The target was an HPr-rel-A system PqqD family protein from Burkholderiales.

Target sequence, possibly one domain of the protein: MAHWQLNELAVLHWRQWQDEWVIFDESSGQTLVADALMAASLMALEEGALSLTELEAQVRDDLQWPASEMLAPRIVTGLEFLSGLGLVRAENP

Starting nanobody, numbered sequentially along the chain: QVQLQESGGGLVQAGGSLRLSCAASGGSFSLFTKAWFRQAPGKAREFAAGIGKNRGKTDYEDSVKGRFTISRDNAKNTMYLQMNSLKPEDTAVYYCAASPNRDLDSLRSSDEEQYWGKGTQVTVSS

All structures and binding effects described here were predicted by computation, and none was measured.

## Variant 1: D111→E

Binder D111, in CDR3, had no steady contact with the target. The prediction for D111→E was that binding stayed flat. The longer acid found no partner either, and the starting design remained the baseline.

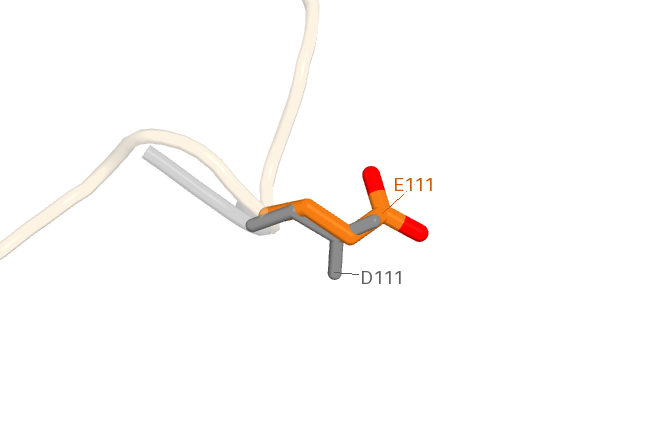
D111→E, with the old side chain gray and the new one orange; target residues, blue in close-ups, are too distant to appear here. These views use one predicted model apiece and draw its polar contacts as dashes; the text counts only contacts that most of the models share.

## Variant 2: S30→L

Binder S30, in CDR1, hydrogen-bonded to the backbone of D62, a helix residue of the target. The S30→L change was predicted to hurt binding. The variant could not be placed confidently on the target and was dropped. Leucine has no hydroxyl and needs more room, either of which could have spoiled a close approach to the backbone.

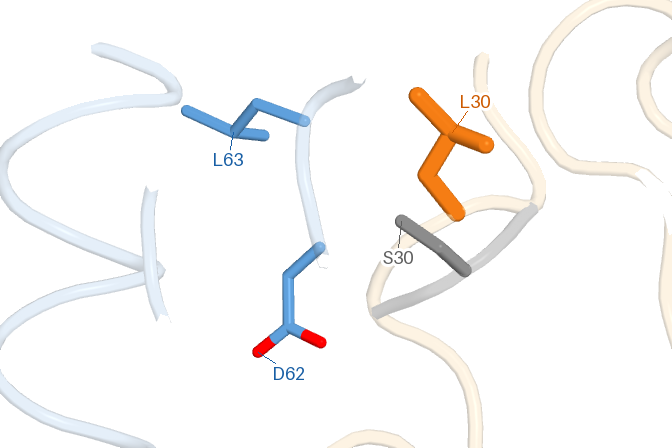
S30→L beside target D62 and L63.

## Variant 3: S28→D

Binder S28, also in CDR1, had no consistent partner on the target. Modelled binding with S28→D worsened, and serine was retained. No reliable binding geometry emerged, so repulsion between the new carboxylate and nearby target D62 was only a possible explanation.

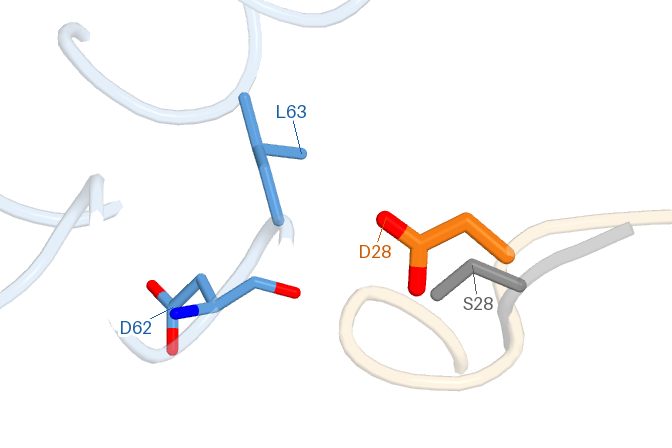
S28→D laid onto the earlier design's pose, with target D62 and L63.

## Variant 4: K53→R

Binder K53, in CDR2, lay against target M43. For K53→R, predicted binding went up. Arginine kept that contact and added a salt bridge to target E46. Elsewhere, binder P100 gained packing against target W14 and R15, and binder R102 hydrogen-bonded to the E46 backbone. Arginine's longer reach probably let it engage the acid while its stem still covered the methionine. The substitution entered the baseline.

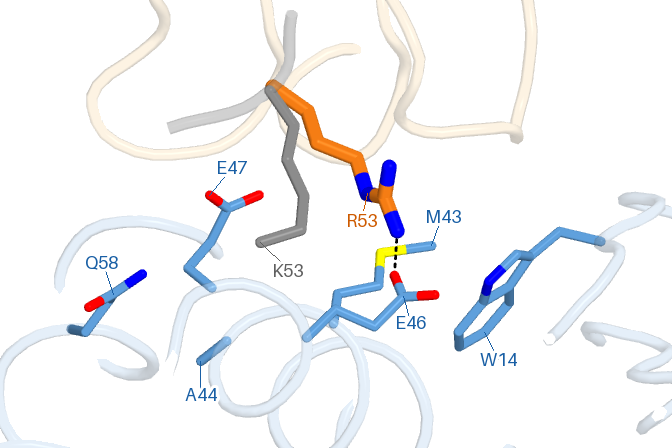
K53→R among target residues including W14, M43, E46 and E47.

## Variant 5: S110→P

Binder S110, in CDR3, made no lasting contact with the target. The S110→P change helped computed binding and was carried forward. Proline made no such contact either, so the interface did not explain the gain. Its ring restricts the backbone and may have steadied the loop.

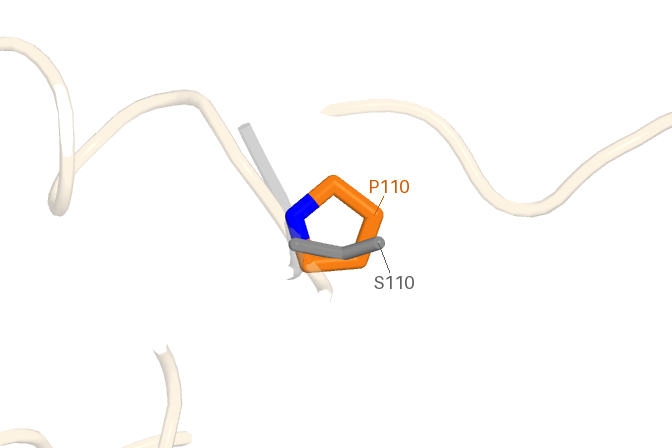
S110→P, with no target residue near enough to draw.

## Variant 6: N54→A

In the baseline, binder N54 of CDR2 only grazed target D62. Predicted binding with N54→A worsened. Alanine nestled against target M43 and A44, and its backbone hydrogen-bonded to target Q58. However, binder R55 traded its salt bridge with target D62 for packing against E47, and binder R102 lost its bridge to E47. Those lost charge pairs may have outweighed the new packing. Asparagine stayed.

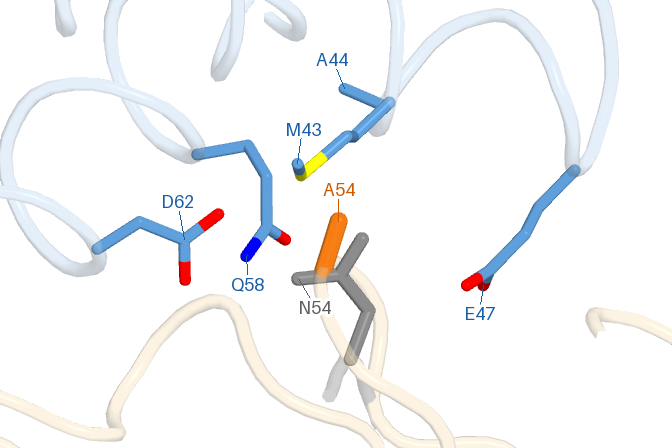
N54→A with target M43, A44, E47, Q58 and D62.

## Variant 7: G52→R

Binder G52, in CDR2, had no side chain and no stable target contact. The computed verdict on G52→R was that binding rose. The arginine formed a salt bridge with target E47. Binder N54 and R55 also settled against E47, and N54 hydrogen-bonded to the backbone of target M43. In exchange, R55 left target Q58 and D62, and binder Q114 stopped packing against target Q16. Gathering CDR2 around the acidic E47 apparently repaid those losses, and R52 joined the baseline.

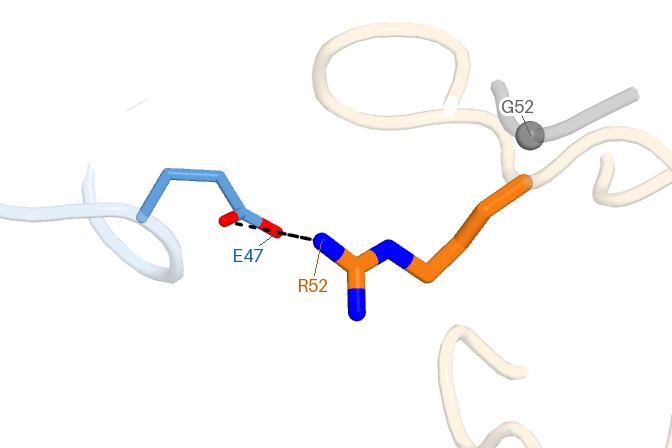
G52→R beside target E47.

## Variant 8: Y115→N

Binder Y115, in CDR3, hydrogen-bonded to target Q16. The Y115→N change was neutral for predicted binding. The shorter asparagine made no steady contact, and neighboring binder Q114 lost its hold on target R15 and the Q16 backbone. The contacts did not explain why these losses cost so little. The baseline kept tyrosine.

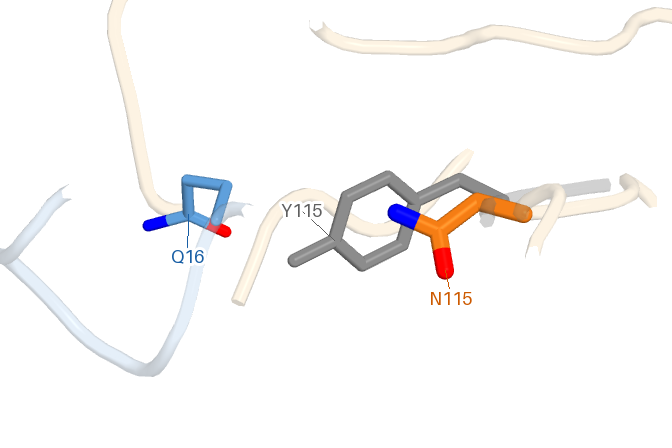
Y115→N beside target Q16.

## Variant 9: S30→T

Binder S30 now rested against target D62 as well as hydrogen-bonding to its backbone. Binding with S30→T was predicted to weaken. Threonine scarcely reached D62, and both its own position and binder S28 lost their hydrogen bonds to that backbone. Since threonine retains a hydroxyl, this result and the leucine variant together suggested a site with little room for added bulk. Serine was kept.

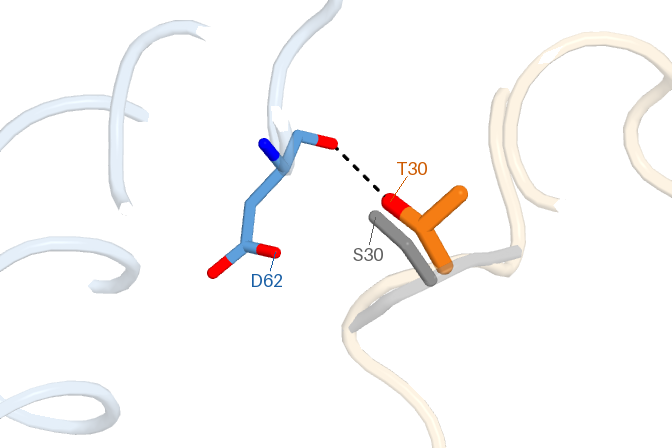
S30→T beside target D62.

## Variant 10: Q114→E

Binder Q114, in CDR3, leaned on target R15 and hydrogen-bonded to the Q16 backbone. For Q114→E, predicted binding fell steeply. Glutamate held no steady contact. Binder E113 moved against R15, but the hydrogen bonds from binder S28 to target D62 and from binder Y115 to target Q16 disappeared.

Unlike glutamine, glutamate cannot donate a side-chain hydrogen bond. Yet Y115→N had disrupted the same Q114 contacts at little cost, so adding negative charge to an already acidic stretch of CDR3 may have mattered too. The variant was set aside.

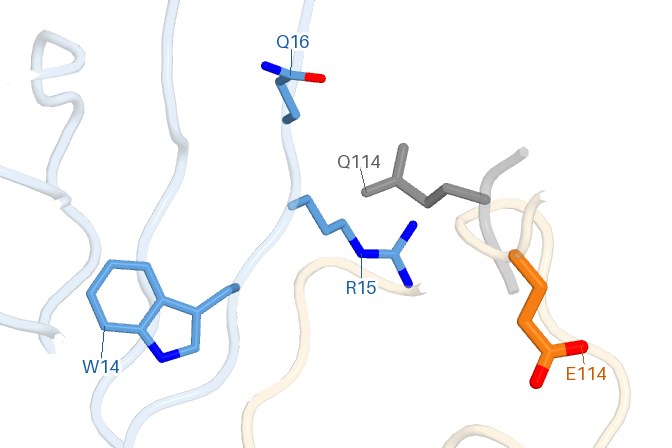
Q114→E with target W14, R15 and Q16.

## Variant 11: R102→E

Binder R102, in CDR3, lay against target E46 and formed a salt bridge with E47. The R102→E change hurt modelled binding severely. Glutamate still touched E46, but placed its negative charge close to both target acids, probably turning attraction into repulsion. Binder Q114 and Y115 also lost their contacts along target R15 and Q16. New contacts from binder N54 to E46 and binder E113 to R15 did not compensate, and arginine stayed.

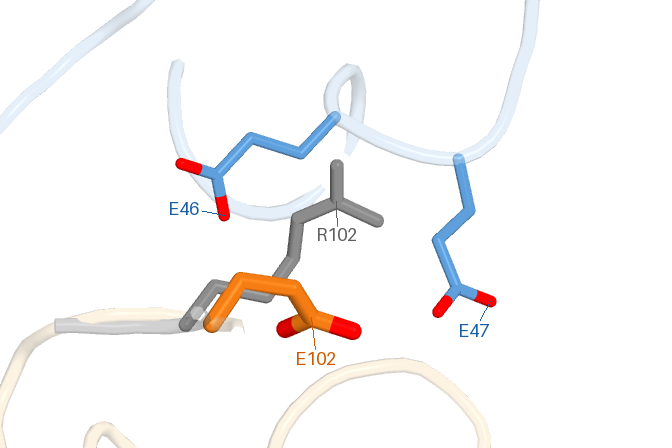
R102→E with target E46 and E47.

## Variant 12: N101→I

Binder N101, in CDR3, packed against target W14 and hydrogen-bonded to its backbone. Predicted binding with N101→I improved, making this the new baseline. Isoleucine only brushed W14, while binder Q114 gained packing against target Q16. These contacts did not readily account for the gain, though a β-branched residue may have favored a useful loop shape.

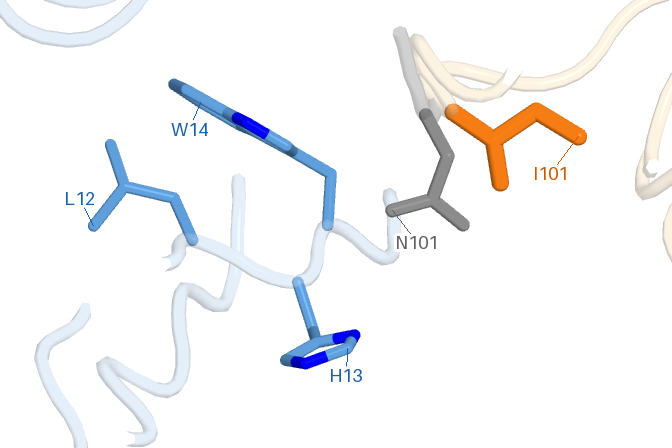
N101→I with target L12, H13 and W14.

## Variant 13: E112→Q

Binder E112, in CDR3, had formed a salt bridge with target R15 in the starting design but now hardly reached it. The prediction for E112→Q left binding level. Glutamine had no regular partner, and binder N54 exchanged its hydrogen bond to the target M43 backbone for packing. The charge at position 112 seemed to contribute little by this stage. The baseline was unchanged.

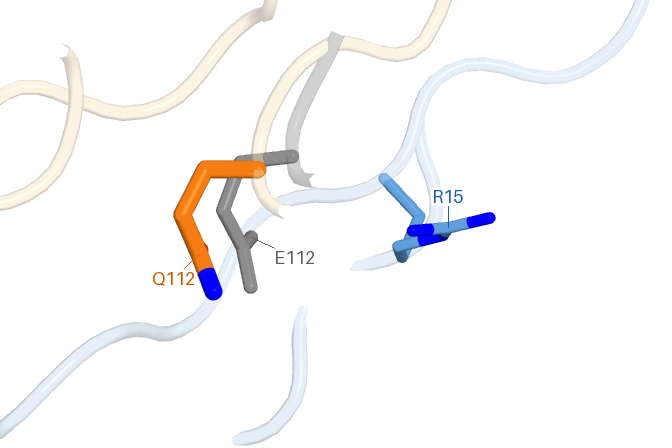
E112→Q beside target R15.

## Variant 14: I101→T

Binder I101 made only glancing contact with target W14. The I101→T change was computed to be neutral for binding. Threonine had no steady target contact, binder Q114 lost its packing against target Q16, and binder N54 again switched from hydrogen bonding to packing at target M43. Threonine is more polar than isoleucine but also β-branched, which fitted a role in loop shape better than one in hydrophobic contact. Isoleucine was retained.

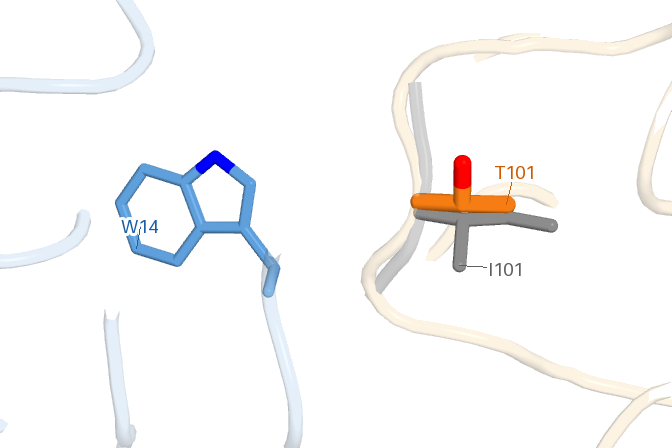
I101→T beside target W14.

## Variant 15: P100→N

Binder P100, in CDR3, sat against the target strand at W14, R15 and Q16. Predicted binding with P100→N worsened greatly. Asparagine kept only the R15 contact. Binder Q114 lost its packing against R15 and its bond to the Q16 backbone, and binder N54 lost its bond to target M43. Proline probably supplied both a compact nonpolar surface and a rigid backbone that positioned the loop. It remained in the baseline.

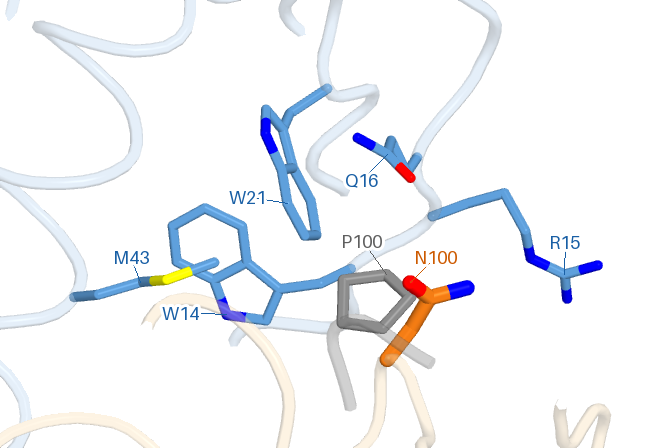
P100→N with target W14, R15, Q16, W21 and M43.

## Variant 16: P100→E

Binder P100, with its ring against target W14, R15 and Q16, was next replaced by an acid. For P100→E, computed binding dropped sharply. Glutamate packed against target R15 and W21, formed a salt bridge with R15 and hydrogen-bonded to the Q16 backbone, but the nanobody shifted on the target. Binder S28 gained a backbone hydrogen bond to Q16, while binder S30 lost its packing against target D62 and binder R102 left target E46 and E47. As with asparagine, losing proline's shape appeared to disturb the wider interface, and the substitution was not kept.

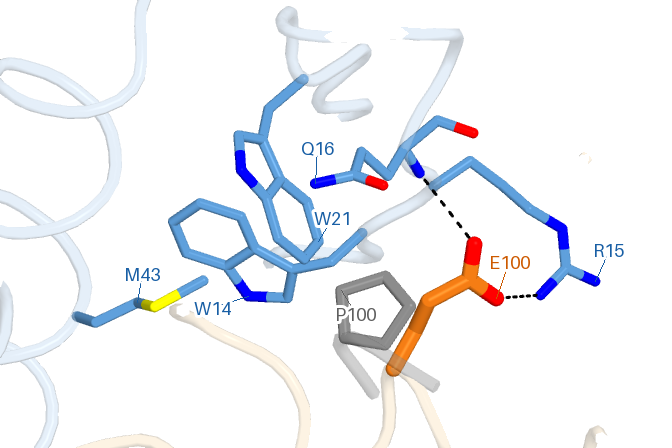
P100→E with target W14, R15, Q16, W21 and M43.

## The resulting design

The best design carried G52→R + K53→R + N101→I + S110→P. It was predicted to bind far better than the starting nanobody, with a confidently modelled interface.

Final sequence: QVQLQESGGGLVQAGGSLRLSCAASGGSFSLFTKAWFRQAPGKAREFAAGIRRNRGKTDYEDSVKGRFTISRDNAKNTMYLQMNSLKPEDTAVYYCAASPIRDLDSLRSPDEEQYWGKGTQVTVSS

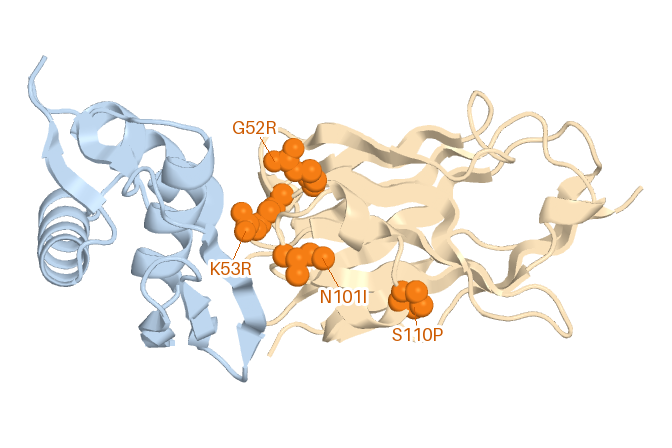
The final complex, with the target pale blue, the binder pale orange and the side chains that differ from the start as orange spheres.

## What the target wanted

The predictions favored arginine at binder positions 52, 53 and 102, facing the target's acidic E46 and E47. Along the target strand from W14 to Q16, they favored proline at binder position 100 and uncharged glutamine at 114. Beside the target D62 backbone, they favored a small serine at 30. Binder L31 and F32 supplied hydrophobic packing around target W21, although neither was varied. Proline at 110 and a β-branched residue at 101 were preferred despite little direct contact, while the substitutions tried at 111, 112 and 115 made little difference.

The models argued against acids at binder positions 28, 100, 102 and 114, extra bulk at 30, alanine at 54 and asparagine at 100. New local contacts were not enough on their own: in the predictions, their value depended on what happened across the rest of the interface.